# A nanobody on the helices of kinesin light chain

The surface this binder covers is a mostly helical face of kinesin light chain, where hydrophobic side chains lie among charged and polar ones. The target comes from a leotiomyceta fungus, and its sequence may represent a single domain. The binder is a nanobody with three variable loops, CDR1 to CDR3.

Target sequence: METRKKKLGVDHPDTLLSMNNLACTWEEQGKVAEALCLQTECVRRCQHVFKPDHPHFRTILATLEKWEAEHPDVNIALRLENVSLKPGGV

Starting nanobody: QVQLQESGGGLVQAGGSLRLSCAVSGISFLRVKMYWYRQAPGKQRELVAIILSSGTTDYADSAKGRFTISRDNTKNTVYLQMDNLKPEDTAVYYCNAEIYGEDYWGQGTQVTVSS

Here is the predicted structure of the unmutated complex.
Amino acid sequence: METRKKKLGVDHPDTLLSMNNLACTWEEQGKVAEALCLQTECVRRCQHVFKPDHPHFRTILATLEKWEAEHPDVNIALRLENVSLKPGGV
Amino acid sequence: QVQLQESGGGLVQAGGSLRLSCAVSGISFLRVKMYWYRQAPGKQRELVAIILSSGTTDYADSAKGRFTISRDNTKNTVYLQMDNLKPEDTAVYYCNAEIYGEDYWGQGTQVTVSS
Repeated sequence: METRKKKLGVDHPDTLLSMNNLACTWEEQGKVAEALCLQTECVRRCQHVFKPDHPHFRTILATLEKWEAEHPDVNIALRLENVSLKPGGV
Repeated sequence: QVQLQESGGGLVQAGGSLRLSCAVSGISFLRVKMYWYRQAPGKQRELVAIILSSGTTDYADSAKGRFTISRDNTKNTVYLQMDNLKPEDTAVYYCNAEIYGEDYWGQGTQVTVSS
């Protein structure tokens, strides 16, 4: 129930493409931490909407990987700030 | 099913070295980002080292100059070489895999550094 009601608009392909476009705009503006955070969430949601080999998903993922390679210090800072990454990390 | 299996922990005297290993299965290792975390008794889990799918690495300040993360894509394994160990490095060390924004954790391996 909850998943269907709340996630249809959030996980719609058009919403995910808009998230990617916004993240790209932020990266162009030098807002790298914000872009990485948004693009990571975009990738996380895309895996539930697209098959792994879908061209849009592959492009969105490649963009995230490129930015992470370019900004490893920002990636580490984001991991430190995001203590809610918790598969067992209570 | 994703599995991460740490090994190589143990008891070592201060100034000594250990090499931790993390074998990964059930996911595409070439796309995975790998991390080492540690958790000392009574403390929060903290990031130690990162290796991205491209091979790019970075380290927490406490690890710089002493620890080296590496990956072997033919063995689907990530390593943490820890040199010049200090008692304050005593902790359970966890490997962590991230792919598609999802995190997977190993069970941890104990490292104990005696003075």

Every structure and every effect on binding described here is computed, not measured. Residues are numbered sequentially along each chain, without an antibody numbering scheme. All substitutions are in the binder, and each mutant is made from and compared with the incumbent, the best design so far.

## CDR3 and the flanking loops

The first mutant changes arginine 31 to tryptophan and tyrosine 100 to serine, and is predicted to bind much more weakly. In the starting design, Arg31 of CDR1 sits near a like charge, the target's Arg58. Tyr100 of CDR3 lies against the target's Val43, Gln47, Phe57 and Leu61, and its backbone hydrogen-bonds to Gln47. Serine cannot cover that patch, which may outweigh any relief of repulsion, although tryptophan could also be at fault. The mutant has no reliable pose to inspect.

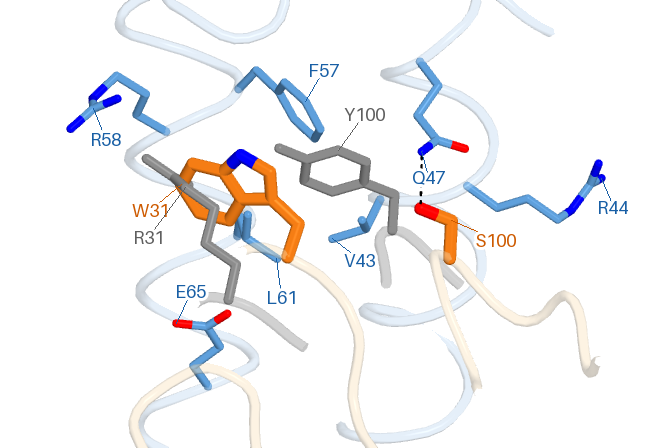
Tyrosine 100 to serine and arginine 31 to tryptophan near the target's Val43, Gln47, Phe57, Arg58 and Leu61, with old side chains gray, new ones orange and target residues blue. Throughout, dashed lines are the polar contacts of just the one model drawn; only those that persist from model to model count as bonds in the text.

Within CDR3, glycine 101 to glutamate with aspartate 103 to glutamine comes out far behind in the prediction. Gly101 only grazes the target's Thr40, Val43 and Arg44, while Asp103 forms a salt bridge with its Arg79. Neutral glutamine gives up that charge pair, but the model cannot place this mutant with confidence, so the cause stays open.

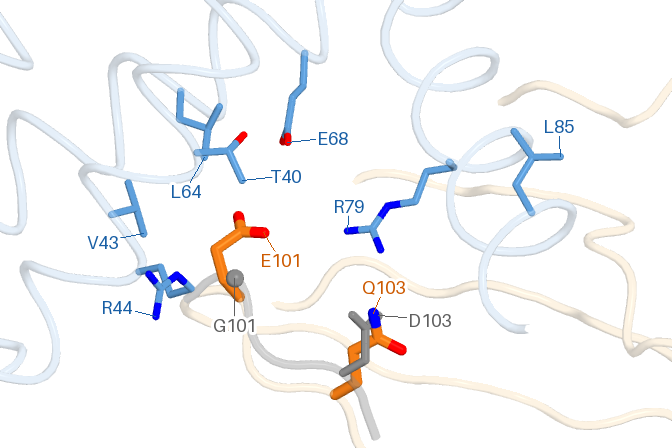
Glycine 101 to glutamate and aspartate 103 to glutamine, with the target's Thr40, Val43, Arg44 and Arg79.

Pairing threonine 56 to glutamine with glycine 101 to asparagine is expected to reduce affinity. Thr56 of CDR2 rests on the target's Pro72, and a longer, more flexible side chain may sit there less well. The new pose is uncertain, and the two effects cannot be separated. The starting design remains the incumbent.

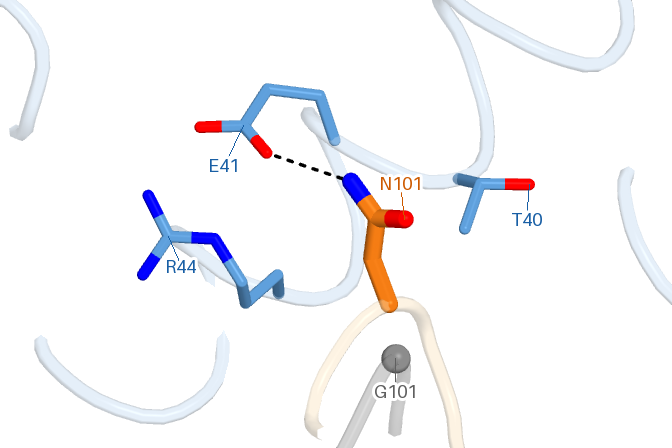
Glycine 101 to asparagine beside the target's Thr40, Glu41 and Arg44.

## CDR1 and CDR2 across the helical face

Changing lysine 33 to tyrosine and aspartate 58 to asparagine is predicted to tighten binding. Lys33 of CDR1 has a salt bridge with the target's Glu68. Tyr33 instead hydrogen-bonds to both Glu68 and Asn75 and lies against Asn75 and Arg79, plausibly because it offers a broad ring as well as a hydroxyl. In CDR2, Asn58 keeps the aspartate's contact with the target's Ile76 and adds Leu80, hydrophobic neighbours that may prefer a neutral residue.

The pose also shifts. The binder's Tyr35, Tyr37 and Asn96 lose their contacts with the target's Arg79, while both tyrosines reach its Lys86 and Tyr37 meets its Val83. This mutant becomes the incumbent.

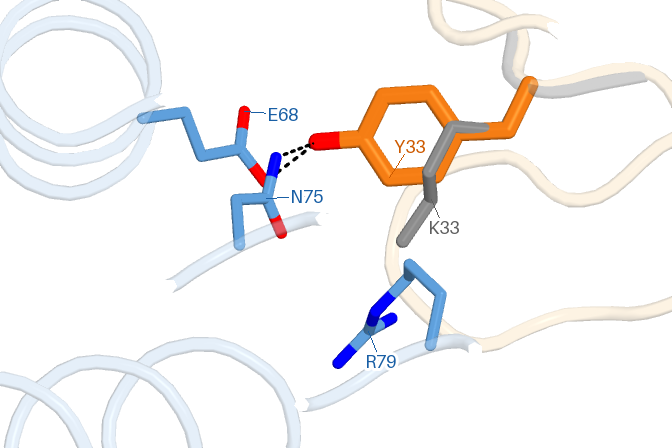
Lysine 33 to tyrosine among the target's Glu68, Asn75 and Arg79, with the old binder laid onto the new pose.

With phenylalanine 29 to serine and tyrosine 33 to lysine, the nanobody is less likely to bind, by the model. Neither residue at position 29 makes a lasting target contact. Lys33 recovers the salt bridge to the target's Glu68 but loses Asn75 and Arg79, and the binder's Tyr35 and Tyr37 return to Arg79 as the pose moves. This suggests that tyrosine's wider reach is worth more than the charge pair, though Ser29 could affect the loop indirectly.

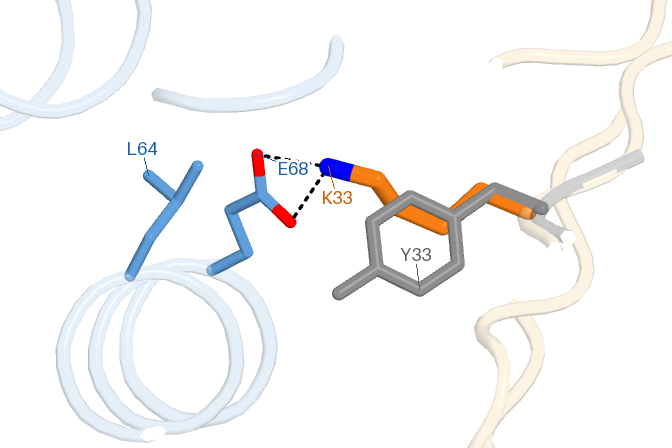
Tyrosine 33 to lysine near the target's Leu64 and Glu68, with the old binder laid onto the new pose.

Tyrosine 33 to histidine together with isoleucine 50 to valine is expected to reduce affinity sharply. Histidine may be too short to span the target's Glu68 and Asn75, and valine removes a carbon from a CDR2 side chain that meets the target's Ile76 and Arg79. No dependable pose emerges to test either idea.

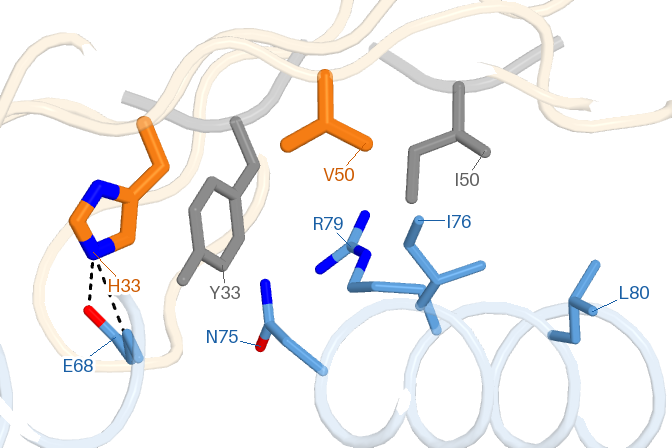
Tyrosine 33 to histidine and isoleucine 50 to valine, with the target's Glu68, Asn75, Ile76, Arg79 and Leu80.

## The target's Arg79 and its surroundings

The mutant carrying glycine 101 to glutamate and aspartate 103 to tyrosine comes out ahead in the prediction. Where glycine hardly touches the target, Glu101 rests on Thr40 and forms a salt bridge with Arg79. Tyr103 gives up the aspartate's salt bridge, by now with the target's Lys86, and only brushes Asn82. The binder's Tyr100 gains contact with the target's Arg44, and Tyr35 replaces Tyr37 on its Val83 as both leave Lys86.

Both substitutions are carried forward. Glu101 also appears in the second mutant, with a different partner and an earlier pose, so its value probably depends on context.

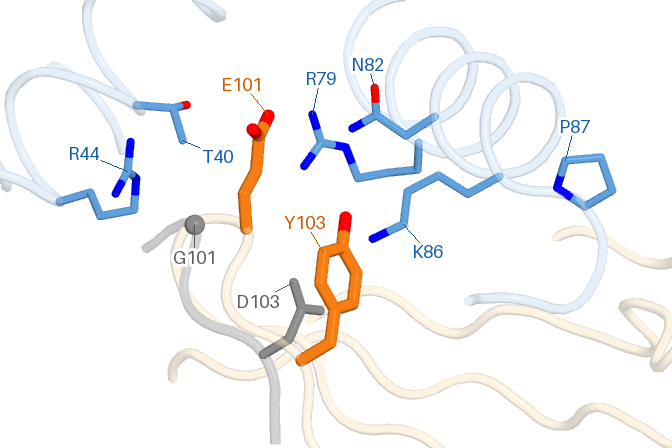
Glycine 101 to glutamate and aspartate 103 to tyrosine, with the target's Thr40, Arg44, Arg79, Asn82 and Lys86.

Leucine 52 to asparagine plus glutamate 98 to tyrosine makes binding far less likely, by the model. Leu52 of CDR2 covers the target's Asn75 and Ile76, and Glu98 of CDR3 pairs with its Arg79. The mutant, whose placement is uncertain, removes both a hydrophobic surface and a complementary charge. Either could account for the loss.

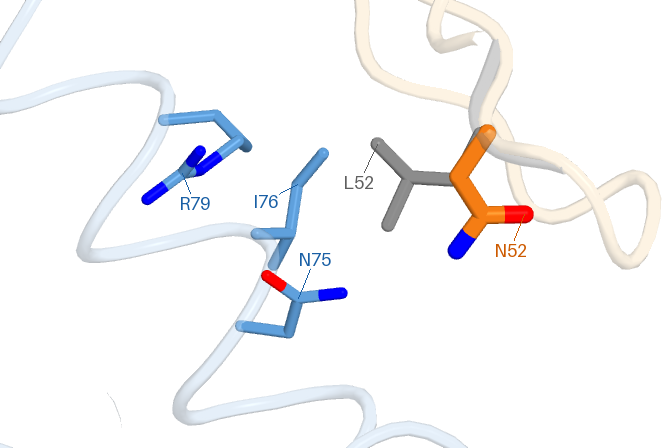
Leucine 52 to asparagine near the target's Asn75, Ile76 and Arg79, with the mutant laid onto the earlier design's pose.

Tyrosine 33 to serine and leucine 52 to serine together fall far behind in the prediction. The original side chains share the target's Asn75 and between them reach Glu68, Ile76 and Arg79. Two serines would probably leave much of that stretch uncovered, and the model settles on no convincing complex.

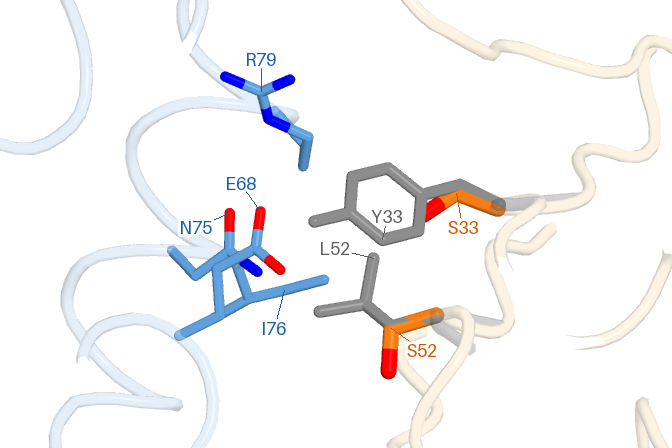
Tyrosine 33 to serine and leucine 52 to serine, laid onto the earlier design's pose by the target's Glu68, Asn75, Ile76 and Arg79.

At the same positions, tyrosine 33 to leucine and leucine 52 to valine are predicted to weaken binding greatly. Leucine cannot supply the tyrosine's hydrogen bonds to the target's Glu68 and Asn75, and valine has less reach toward Ile76. The pose is again unreliable, but hydrophobic character alone seems insufficient for this pair.

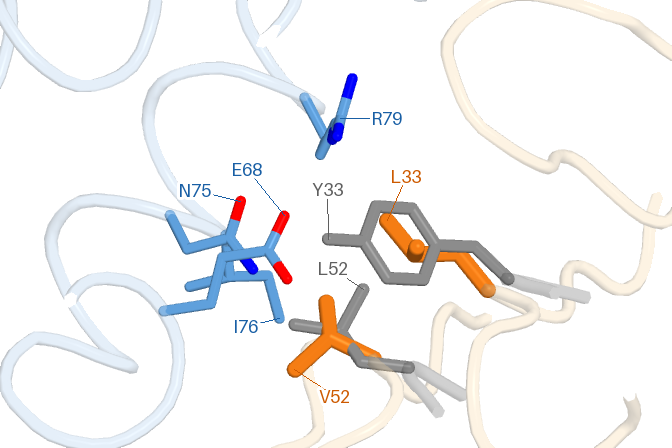
Leucine 52 to valine and tyrosine 33 to leucine, with the target's Glu68, Asn75, Ile76 and Arg79.

For arginine 31 to leucine with glutamate 98 to aspartate, a large drop in affinity is expected. In the incumbent, Arg31 touches the target's Leu61 and forms a salt bridge with Glu65, which leucine cannot do. Aspartate keeps the charge at position 98 but is one methylene shorter and may fall short of the target's Arg79. No trustworthy pose shows which matters.

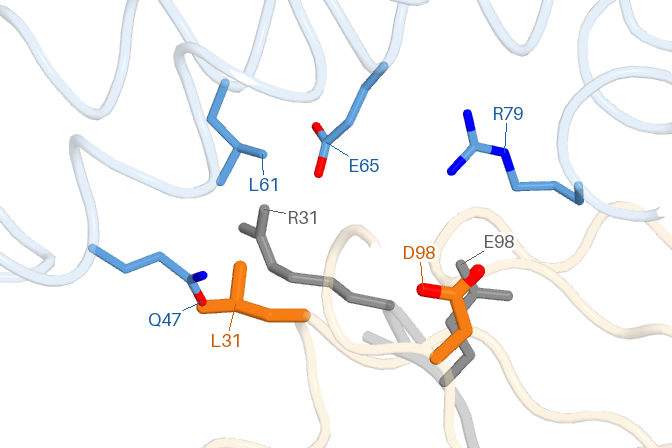
Arginine 31 to leucine and glutamate 98 to aspartate, with the target's Gln47, Leu61, Glu65 and Arg79.

Tyrosine 35 to arginine, combined with tyrosine 103 to threonine, is predicted to bind much more weakly. Tyr35 of CDR1 lies on the target's Val83, whereas Tyr103 scarcely meets the target. Arginine would bring a positive charge to a hydrophobic spot near the target's Arg79, a possible explanation that the uncertain pose cannot confirm.

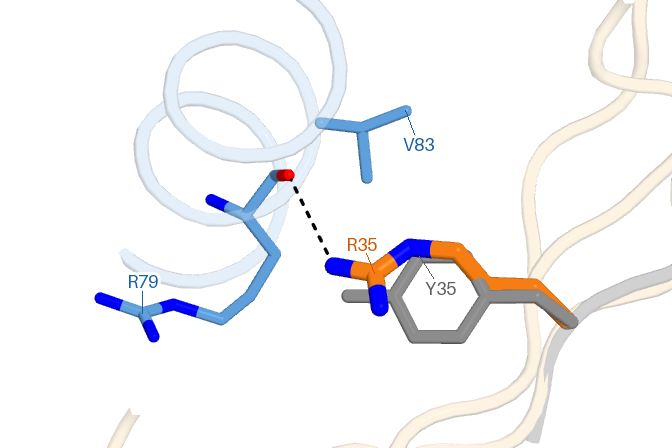
Tyrosine 35 to arginine beside the target's Arg79 and Val83.

The prediction puts threonine 56 to serine with glutamate 98 to threonine far behind. Thr56 now just skims the target's Pro72, so losing its methyl group looks minor. Removing Glu98's salt bridge to the target's Arg79 is the likelier cause, though the mutant cannot be placed reliably.

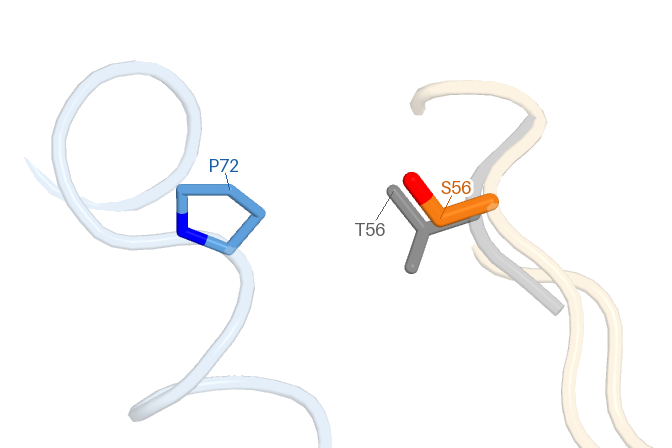
Threonine 56 to serine near the target's Pro72, with the mutant laid onto the earlier design's pose.

Threonine 56 to phenylalanine with glutamate 98 to aspartate is also far less likely to bind, by the model, and has no secure pose. The ring might crowd the target's Pro72. However, every mutant that replaces Glu98 fares badly whatever its other substitution, which suggests that the pairing with the target's Arg79 needs both length and charge.

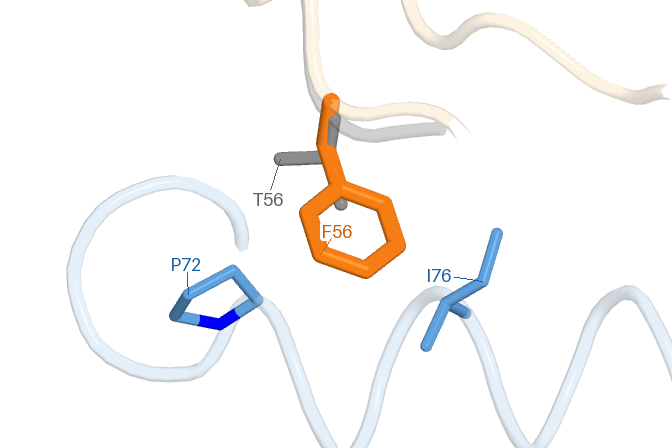
Threonine 56 to phenylalanine near the target's Pro72 and Ile76, with the mutant laid onto the earlier design's pose.

Changing tyrosine 35 to glutamine and glutamate 102 to tryptophan is expected to lower affinity substantially. Glutamine removes the ring from the target's Val83, and tryptophan puts a bulky neutral group where Glu102 of CDR3 lies against the target's positive Arg44. Either may hurt, and the binding position is left in doubt.

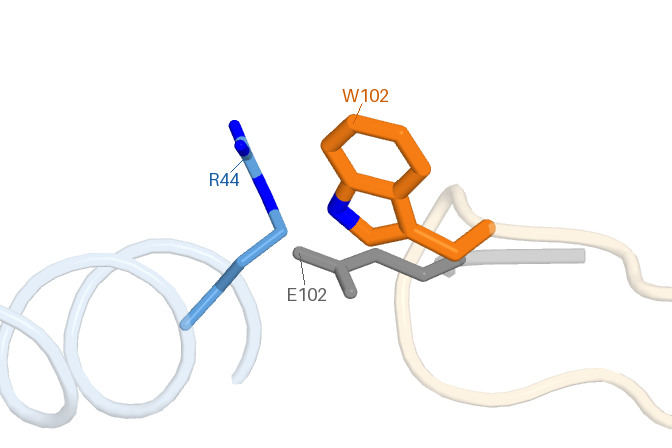
Glutamate 102 to tryptophan by the target's Arg44, with the mutant laid onto the earlier design's pose.

## The CDR1 and CDR2 flanks

Arginine 31 to histidine with valine 32 to alanine is expected to enhance affinity. His31 gives up the arginine's contact with the target's Leu61 and its salt bridge to Glu65, but still touches Glu65 and hydrogen-bonds to it. Position 32 has no persistent target contact before or after, while the binder's Tyr33 gains packing against the target's Glu68. The smaller residues may let CDR1 settle better, though neither can take the credit alone. This mutant is the new incumbent.

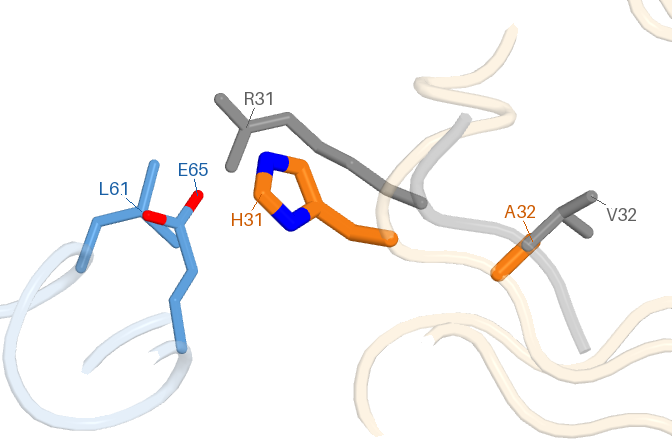
Arginine 31 to histidine and valine 32 to alanine, with the target's Leu61 and Glu65.

In CDR2, serine 53 to threonine and asparagine 58 to phenylalanine come out far behind in the prediction. Ser53's faint contact with the target's Glu68 disappears, and Phe58 keeps neither of the asparagine's contacts with Ile76 and Leu80. The pose shifts, costing Tyr33 its packing on the target's Glu68 and Glu101 its contact with Thr40. A hydrophobic patch, it seems, need not have room for a large ring.

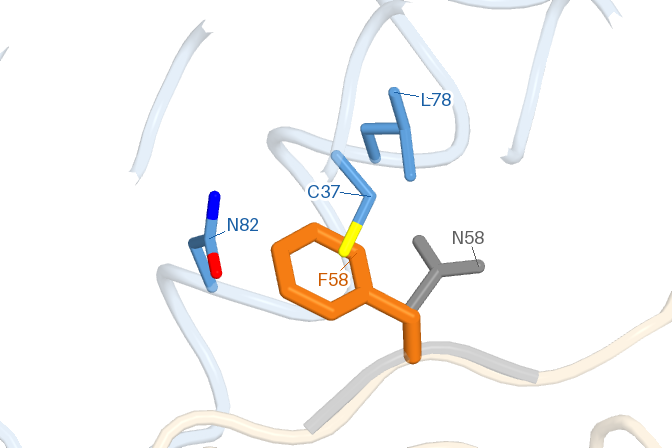
Asparagine 58 to phenylalanine with the target's Cys37, Leu78 and Asn82, the old binder laid onto the new pose.

Isoleucine 50 to alanine alongside tyrosine 103 to arginine is predicted to bind far more weakly. Ile50 sits on the target's Ile76 and Leu80, where alanine would probably leave a gap. Arg103 replaces a residue that merely brushes the target's Asn82, but adds positive charge toward a basic region. The model offers no credible pose to decide between them.

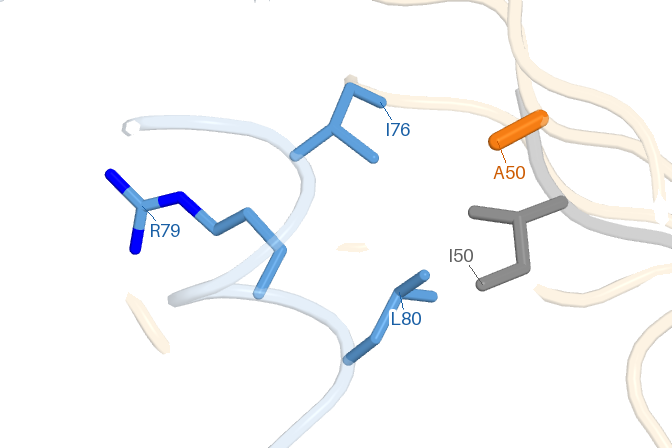
Isoleucine 50 to alanine facing the target's Ile76, Arg79 and Leu80.

Histidine 31 to asparagine with tyrosine 35 to arginine makes binding much less likely, by the model, and leaves the pose unresolved. Asparagine may not reproduce the histidine's hydrogen bond and packing with the target's Glu65. Tyr35 now only grazes the target's Arg79 and Val83, so lost contact there explains little, but arginine could be repelled by Arg79.

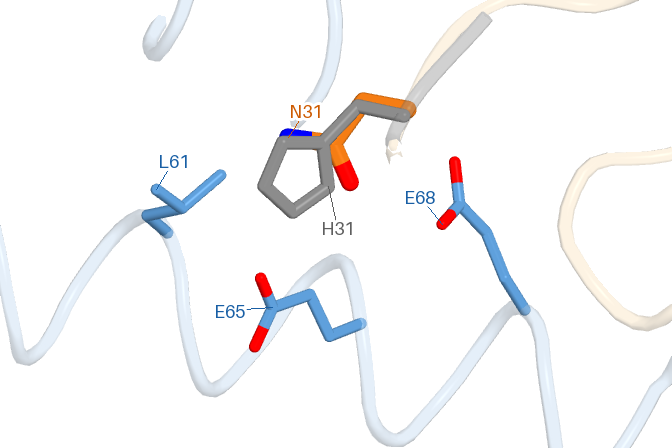
Histidine 31 to asparagine near the target's Leu61, Glu65 and Glu68, with the mutant laid onto the earlier design's pose.

## The interface as a whole

The best design carries His31, Ala32, Tyr33, Asn58, Glu101 and Tyr103. It is predicted to bind much more tightly than the starting nanobody, although the modelled interface is only moderately confident.

Final nanobody: QVQLQESGGGLVQAGGSLRLSCAVSGISFLHAYMYWYRQAPGKQRELVAIILSSGTTNYADSAKGRFTISRDNTKNTVYLQMDNLKPEDTAVYYCNAEIYEEYYWGQGTQVTVSS

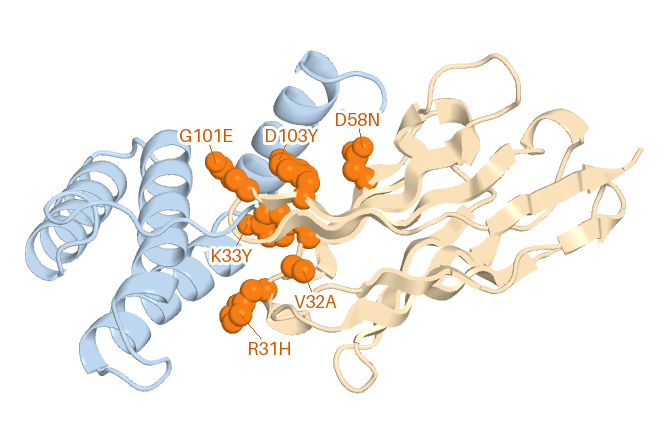
The whole final complex, with the target pale blue, the binder pale orange and side chains that differ from the start as orange spheres.

Because substitutions come in pairs, the preferences at single positions are inferences. At the centre, the predictions favor a tyrosine at binder position 33, hydrogen-bonding to the target's Glu68 and Asn75, and a full-length glutamate at 98, paired with its Arg79. Around the target's Ile76 and Leu80, they favor the aliphatic bulk of Ile50 and Leu52 beside a compact, neutral Asn58.

In CDR3, they favor an aromatic Tyr100 over the target's Val43, Arg44, Gln47, Leu61 and Leu64, followed by glutamates that touch Thr40 and Arg44. In CDR1, histidine at 31, accompanied by alanine at 32, suits the target's Glu65.

The predictions argue against shrinking binder positions 33, 50, 52, 98 or 100, placing large rings at 56, 58 or 102, and introducing arginine at 35 or 103 near the target's positive charges.